# Design review: a nanobody against a periplasmic heavy metal sensor

The target was the periplasmic heavy metal sensor from Acidipila sp. EB88.

Target sequence: MSPDRELEHLTKALNLSSDQQAQIKPILQDRQTQMMQIHEDTSTARPDKMAKMKSLDEASNSKLEAVLTADQKPKYEKMIADRKARMQEMRESHQNGGDAQPQ

Starting nanobody, numbered sequentially rather than by an antibody scheme: QVQLQESGGGLVQAGGSLRLSCAASGTDVIILLMGWYRQAPGKEREFVAAIDDLFITEYADSVKGRFTISRDNAKNTVYLQMNSLKPEDTAVYYCAVYAVSIDTGKTKRYWGQGTQVTVSS

Predicted starting complex, target first:
């Protein structure tokens, strides 16, 4: 996903300062570059790729949190948790309420 | 809004392969999660596989090792490579996408129209 669009989203959600945006942008760019390299690696088995991607995501989140204020950190952690909850929701065998049937 | 276009279904013999595609388009959204569900006649829709925008994947136990989900972030397209197909894989396969609005921060799930996969014995 585009680092610029992700930065725009984080800025609105966390009310990031210009200095924070400047520090976070390279973190997002580096994560995208490294995720793409792991994704494109044909010499690594899928479980090992998933382990590398998880470690990279965790390391990148730690770098991001180091830039955030005490008030911003819990908001960012909630965004991470909500993303994990959405993946887990997809993994459930039935649709949750409120979604329309495919048309 | 997000629009989905699915392709790749069909009829195949057991042991065969198919590749499904689903292209997502939309403005002012981040396409977070893309994945596949399936629904066989008389059964509830069930999860098959999902991939997020950082390429982290999840699979239903019934398809692990046989199906591979992948994603092209430049095209916002998700693929499902289905190998070693069994008659039990016969179903309508639905693309599903979670997208977050940049303006509101709210996430919505979008569904494709479905594509039939039929595996004959």
């Amino acid at each position: 996903m585009s680092p610029d669009r992700e930065l725009e989203h984080l800025t609105k959600a966390l009310n990031l300062s210009s200095d924070q945006q400047a520090q976070i942008k390279p973190i997002l760019q580096d994560r995208q570059t490294q995720m793409m390299q792991i994704h494109e690696d044909t010499s690594t088995a899928r479980p090992d790729k998933m382990a590398k991607m998880k470690s990279l995501d965790e390391a990148s989140n730690s770098k991001l949190e180091a830039v955030l204020t005490a008030d911003q950190k819990p908001k960012y952690e909630k965004m991470i948790a909500d993303r994990k909850a959405r993946m887990q929701e997809m993994r459930e065998s039935h649709q949750n309420g409120g979604d329309a049937q495919p048309q | 809004q997000v629009q989905l276009q699915e392709s790749g279904g069909g009829l195949v013999q057991a042991g065969g392969s198919l590749r499904l595609s689903c292209a997502a388009s939309g403005t002012d959204v981040i396409i977070l999660l893309m994945g596949w569900y399936r629904q066989a006649p008389g059964k509830e829709r069930e999860f098959v596989a999902a991939i997020d925008d950082l390429f982290i994947t999840e699979y239903a136990d019934s398809v692990k090792g046989r199906f591979t989900i992948s994603r092209d972030n430049a095209k916002n397209t998700v693929y499902l490579q289905m190998n070693s197909l069994k008659p039990e894989d016969t179903a309508v396969y639905y693309c599903a996408v979670y997208a977050v609005s940049i303006d509101t921060g709210k996430t919505k799930r979008y569904w494709g129209q479905g594509t039939q996969v039929t595996v004959s014995s």

Nothing here was measured; every structure and outcome came from computational prediction.

## CDR3 and the target helix around K12

The first candidate, G105Q in CDR3, improved predicted target engagement relative to the starting design. Glycine had made no steady contact, whereas glutamine hydrogen-bonded to target H9 and lay against K12 and A13. Elsewhere, binder I30 reached target R5 and binder T107 reached target R86, while binder Y98 lost its packing against target E89. A polar side chain long enough to reach the helix probably made use of an unoccupied surface. This design became the reference, the one on which further swaps were made and judged.

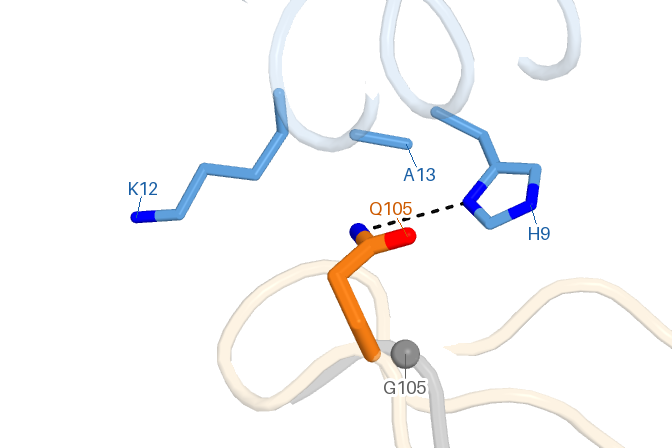
G105Q is shown with target H9, K12 and A13, with the old residue in gray, the new one in orange and the target residues in blue. Dashes in these pictures mark polar contacts in a single prediction; the text follows the consensus of the predictions, so the two can differ.

With D103N, also in CDR3, the binder was predicted to perform like the reference. Aspartate had formed a salt bridge with target K12, and the similarly sized but uncharged asparagine only grazed that lysine. The charge pair apparently contributed little, as can happen when water competes for both partners. D103 was retained.

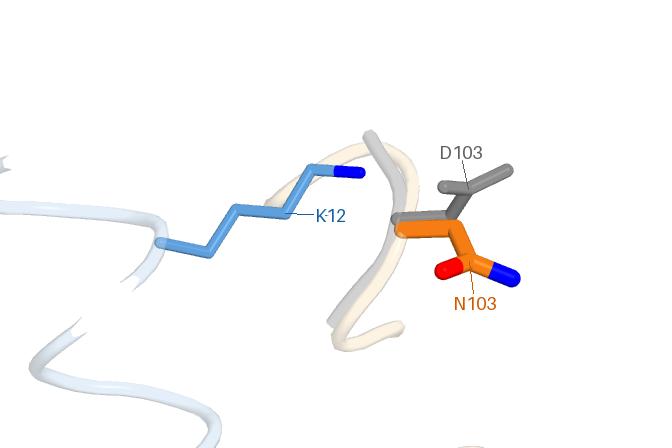
D103N is shown beside target K12.

## The target surfaces around R86 and M53

For predicted binding, L33K in CDR1 was severely detrimental. Leucine had rested against target R86, M87 and M90. With lysine, the complex could not be modelled with confidence, so there were no new contacts to interpret. The likely difficulty was a positive charge placed against methionines and next to an arginine, where a nonpolar side chain had fitted. The swap was dropped.

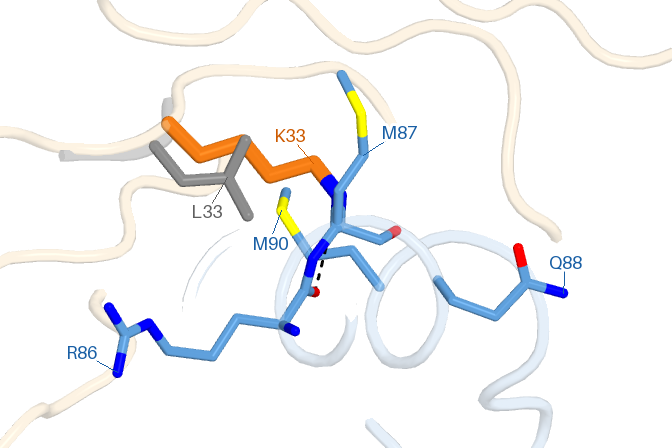
L33K is shown with target R86, M87, Q88 and M90.

The CDR2 swap I56Y improved modelled engagement relative to the reference. Isoleucine had only brushed target M50, M53 and M87. Tyrosine settled against target M50, M53 and D57, and formed hydrogen bonds to D57 and the backbone of M53. Binder D52 also gained contact with target M87, while binder L54 lost contact with target M35. The larger ring seemed to fill space that isoleucine could not, against methionines whose flexible side chains suit aromatic partners. I56Y joined G105Q in the reference.

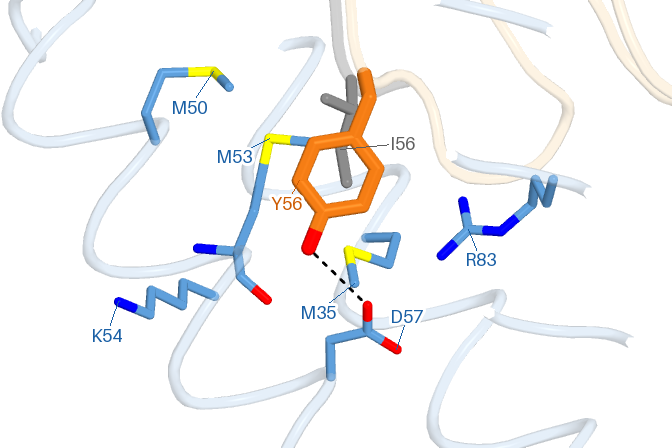
I56Y is shown among target M35, M50, M53, K54, D57 and R83.

The candidate carrying T107R in CDR3 was predicted to underperform the reference. Threonine had sat against target R86. Arginine kept that contact and added a salt bridge to target D82, but it also brought its positive charge close to R86. Repulsion, perhaps with the cost of ordering a long side chain, may have outweighed the new pairing. T107 stayed.

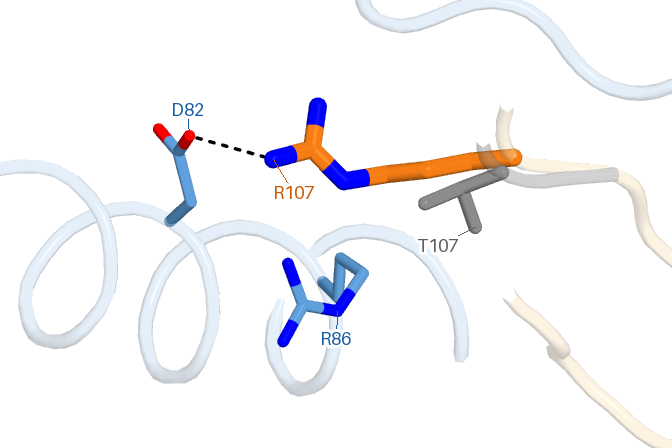
T107R is shown with target D82 and R86.

For computed binding, Y56F in CDR2 was about neutral. Removing the hydroxyl eliminated the hydrogen bonds to target D57 and the M53 backbone, yet the ring still met M50, M53 and D57 and now also touched target M35 and K54. This suggested that aromatic packing supplied most of the benefit at this position, or that the wider packing made up for the missing bonds. The reference kept tyrosine.

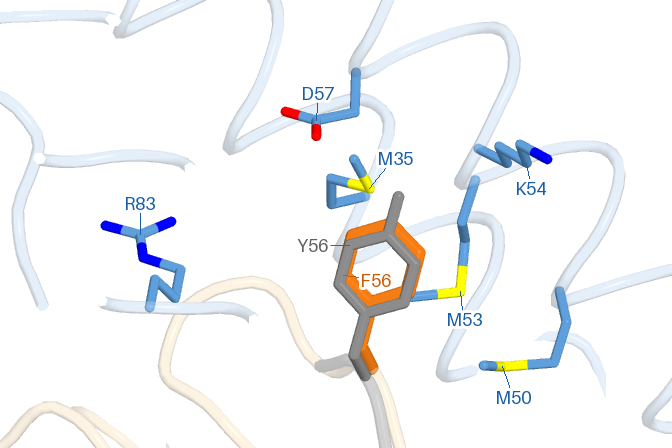
Y56F is shown among target M35, M50, M53, K54, D57 and R83.

## The target's N-terminal helix and the patch around H39

Predicted engagement improved over the reference with I30Y in CDR1. Isoleucine had contacted target M1, R5 and H9, and tyrosine held on to these while extending to E6. Farther away, binder E44 came against target Q95 and binder N73 formed a hydrogen bond to target Q32. The broad ring probably covered the start of the helix more fully, although a small shift in the whole pose could also have contributed. I30Y was carried forward with G105Q and I56Y.

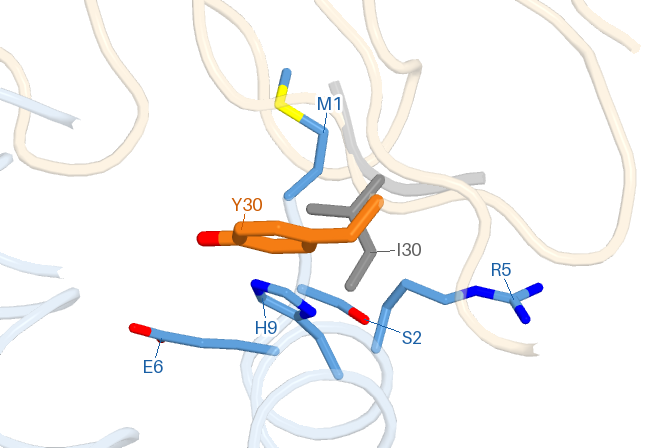
I30Y is shown with target M1, S2, R5, E6 and H9.

When F55N in CDR2 was assessed, the binder fell short of the reference in the prediction. Phenylalanine had spanned target M35, M36 and H39, but asparagine reached only H39. The contacts of binder E44, I51 and N73 with target Q95, H39 and Q32, respectively, also disappeared. A small polar amide was presumably a poor substitute for a ring on this methionine-rich patch, and the swap was not kept.

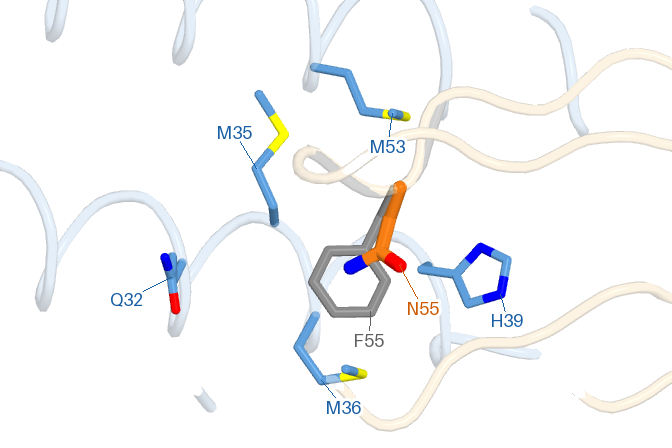
F55N is shown with target Q32, M35, M36, H39 and M53.

I102Y in CDR3 was detrimental to predicted binding. Isoleucine had lain across target R5, E8 and H9, and tyrosine retained only E8 and H9. Binder Q105 lost its hydrogen bond to target H9, and binder E44 and I51 parted from target Q95 and H39. The bulkier ring may have displaced the loop from a site better matched to a compact, branched side chain. I102 remained.

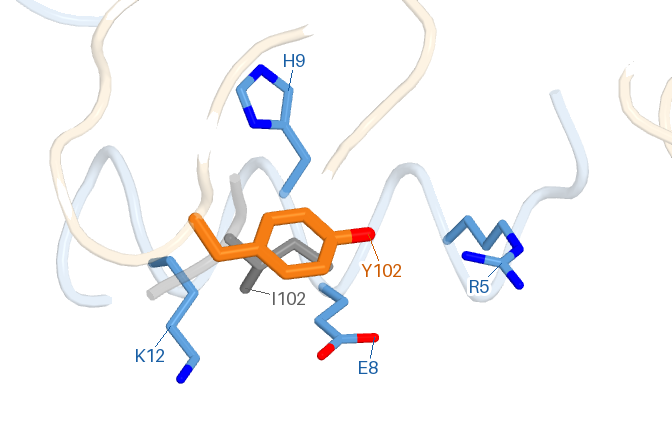
I102Y is shown beside target R5, E8, H9 and K12.

F55S in CDR2 sharply reduced modelled engagement relative to the reference. Where the ring had covered target M35, M36 and H39, serine made only glancing contact with H39 and M53. Binder T57 lost its backbone hydrogen bond to target R46, and the binder's E44 and I51 contacts went as well. Removing the large nonpolar surface appeared to loosen the surrounding stretch of CDR2. The candidate was set aside.

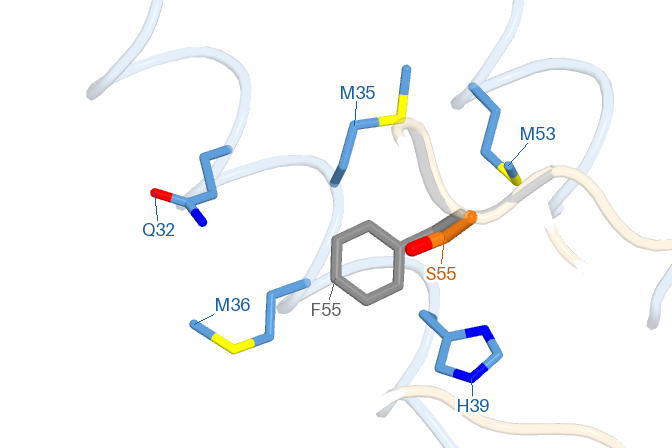
F55S is shown with target Q32, M35, M36, H39 and M53.

## CDR3 and CDR1 beside target R86, R5 and H9

With Y98I in CDR3, the binder's predicted performance was much like that of the reference. Tyrosine had touched target R86 and M90, while isoleucine touched R86 alone. The ring's contact with M90 seemed dispensable, possibly because other binder residues, including L33, Y37 and F47, also covered that methionine. The reference was unchanged.

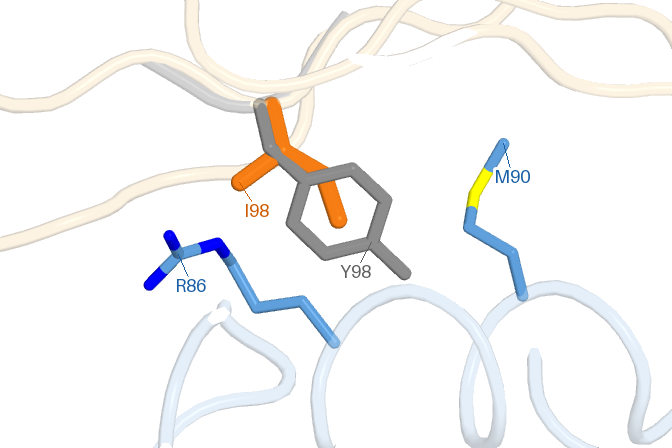
Y98I is shown with target R86 and M90.

For computed binding, the CDR1 swap V29G was detrimental. Valine and glycine both lay at the very edge of contact with target R5, so the contacts did not explain the result. One possibility was that glycine made the loop more flexible and less able to position the neighboring Y30. Valine was retained.

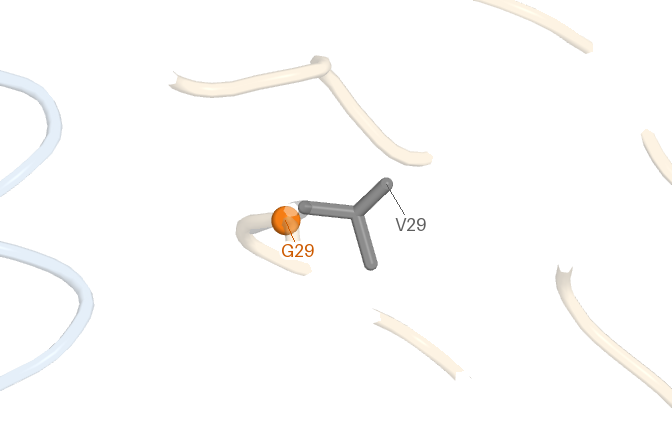
V29G is shown with no target residue near enough to be drawn.

Q105W in CDR3 greatly reduced predicted engagement compared with the reference. Tryptophan still lay against target K12 and A13 but lacked glutamine's hydrogen bond to H9. Binder L32 and W111 gained contacts with target R83 and Q101, respectively, and binder E44 lost target Q95. Since glutamine had also bettered glycine, the site seemed to favor a slender polar side chain able to bond with H9, though the lost bond and the added bulk could not be separated. Q105 stayed.

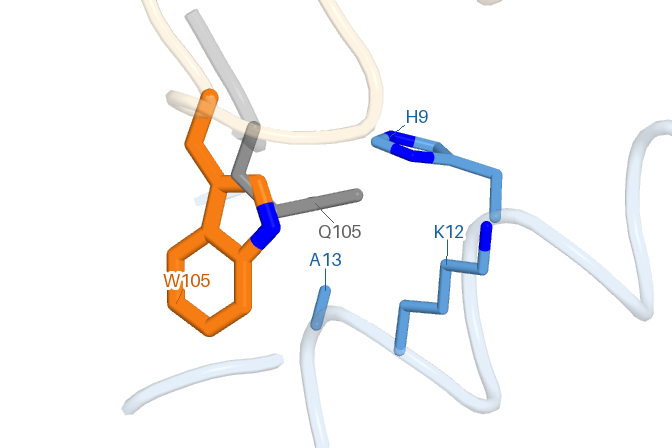
Q105W is shown with target H9, K12 and A13.

## The CDR2 surface and the edge of CDR1

The candidate with I51T in CDR2 was predicted to underperform the reference. Isoleucine had leaned on target H39, whereas threonine left it and only skimmed target M87. The adjacent binder residue A50 also lost its packing against M87. Threonine is branched like isoleucine but shorter and more polar, so it probably offered too little nonpolar bulk to seat this part of the loop. The swap was discarded.

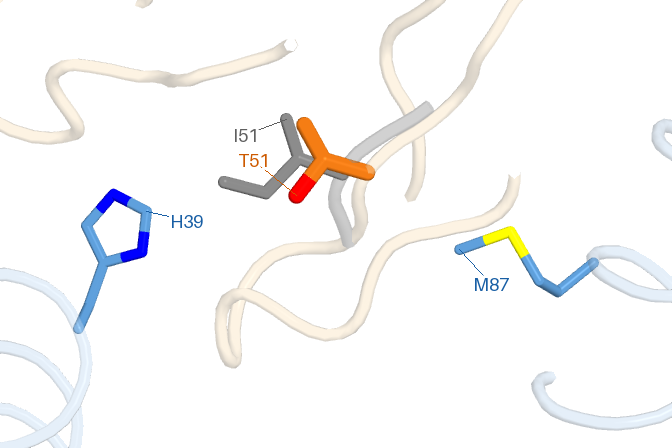
I51T is shown with target H39 and M87.

Y56F, tried again now that the reference included I30Y, was about neutral for predicted binding. Phenylalanine once more gave up the hydrogen bonds to target M53 and D57, kept the ring's packing and added target M35 and K54. This time binder E44 and I51 also lost their contacts with target Q95 and H39, which suggested that those losses alone were not enough to explain the poorer candidates that shared them. Y56 was kept.

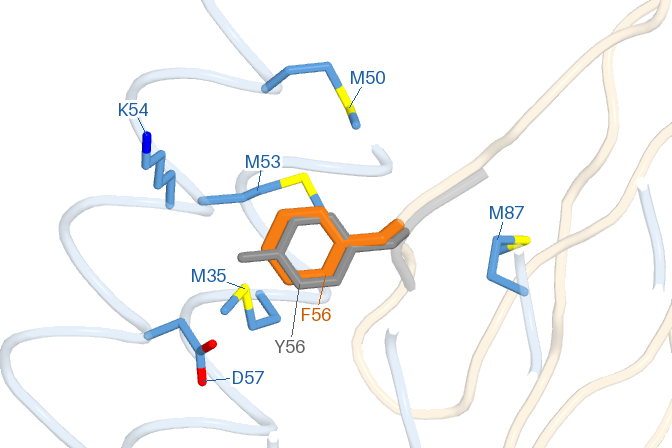
Y56F is shown among target M35, M50, M53, K54, D57 and M87.

Modelled engagement fell below the reference with D52E in CDR2. Aspartate had nestled against target R83 and M87. Glutamate kept R83, lost M87 and formed a salt bridge with target R86. Its binder neighbor D53 exchanged a salt bridge with target R83 for one with target R31, and moved from the like charge of target E6 toward that of target D57. Binder L54 gained target M53, while binder I51 lost target H39. The extra methylene apparently rearranged the loop at a cost that the new contacts did not repay. D52 remained.

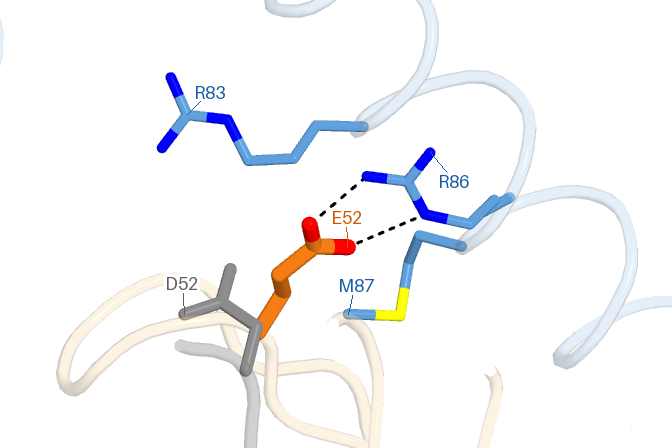
D52E is shown with target R83, R86 and M87.

When F55G in CDR2 was assessed, the binder was predicted to underperform the reference. The ring's packing on target M35, M36 and H39 gave way to marginal contact with H39 and M53. As with serine, binder E44, I51 and T57 lost interactions with target Q95, H39 and R46. Loss of the ring was the likely common cause for asparagine, serine and glycine, although the contacts did not show why serine fared worse than glycine. F55 was retained.

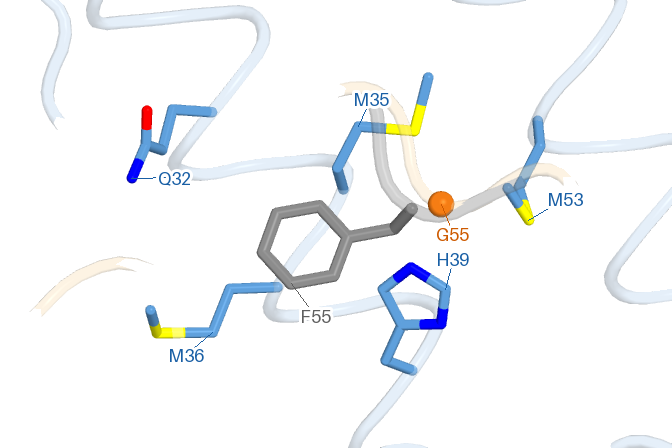
F55G is shown with target Q32, M35, M36, H39 and M53.

For predicted binding, D28Q in CDR1 was essentially neutral. Aspartate had scarcely reached target R5, and glutamine only brushed R5 and E8. The position was probably too peripheral for this change in charge and length to matter, and the swap was not adopted.

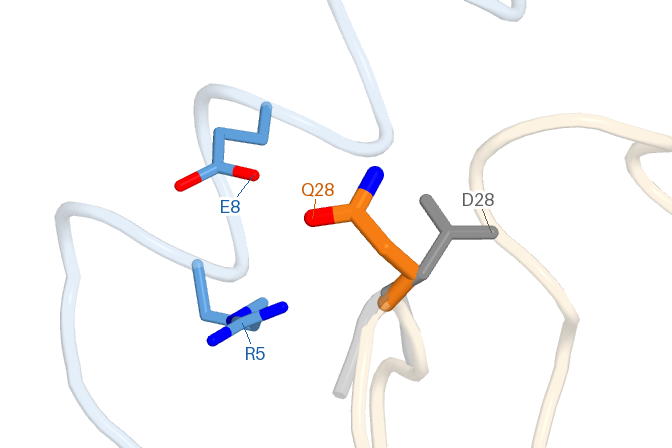
D28Q is shown near target R5 and E8.

## The interface as a whole

The best design combined I30Y in CDR1, I56Y in CDR2 and G105Q in CDR3. It was predicted to engage the target far better than the starting nanobody, and its interface was modelled with confidence.

Final sequence: QVQLQESGGGLVQAGGSLRLSCAASGTDVYILLMGWYRQAPGKEREFVAAIDDLFYTEYADSVKGRFTISRDNAKNTVYLQMNSLKPEDTAVYYCAVYAVSIDTQKTKRYWGQGTQVTVSS

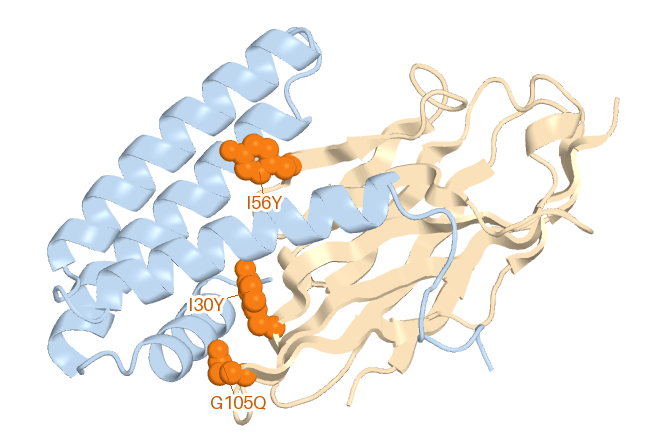
The whole final complex is shown with the target in pale blue, the binder in pale orange and the side chains that differ from the start as orange spheres.

The predictions favored aromatic rings at binder positions 30, 55 and 56. Y30 covered the target's N-terminal residues, F55 lay on target M35, M36 and H39, and either tyrosine or phenylalanine served at 56 against target M50 and M53. Aliphatic side chains were preferred over the alternatives tried at L33, facing target M87 and M90, at I51, beside target H39, and at I102, on the N-terminal helix. Valine was also preferred to glycine at 29, despite making little contact.

Among the binder's polar positions, the predictions favored glutamine at 105, within hydrogen-bonding reach of target H9, the shorter aspartate at 52, and threonine over arginine at 107. Positions 28, 98 and 103 each tolerated the swap tried. Binder Y37, F47 and E58 contacted the target around M90 and R91 but were never varied, so their importance remained untested.

The changes to avoid, according to these predictions, were positive charge near target R86, small or polar replacements for binder F55, and bulky rings at binder positions 102 and 105. Candidates that added a salt bridge at the swapped position fared worse, and removing the one at 103 made little difference. Close, largely nonpolar packing with a well-placed polar contact was what the predictions favored on this target.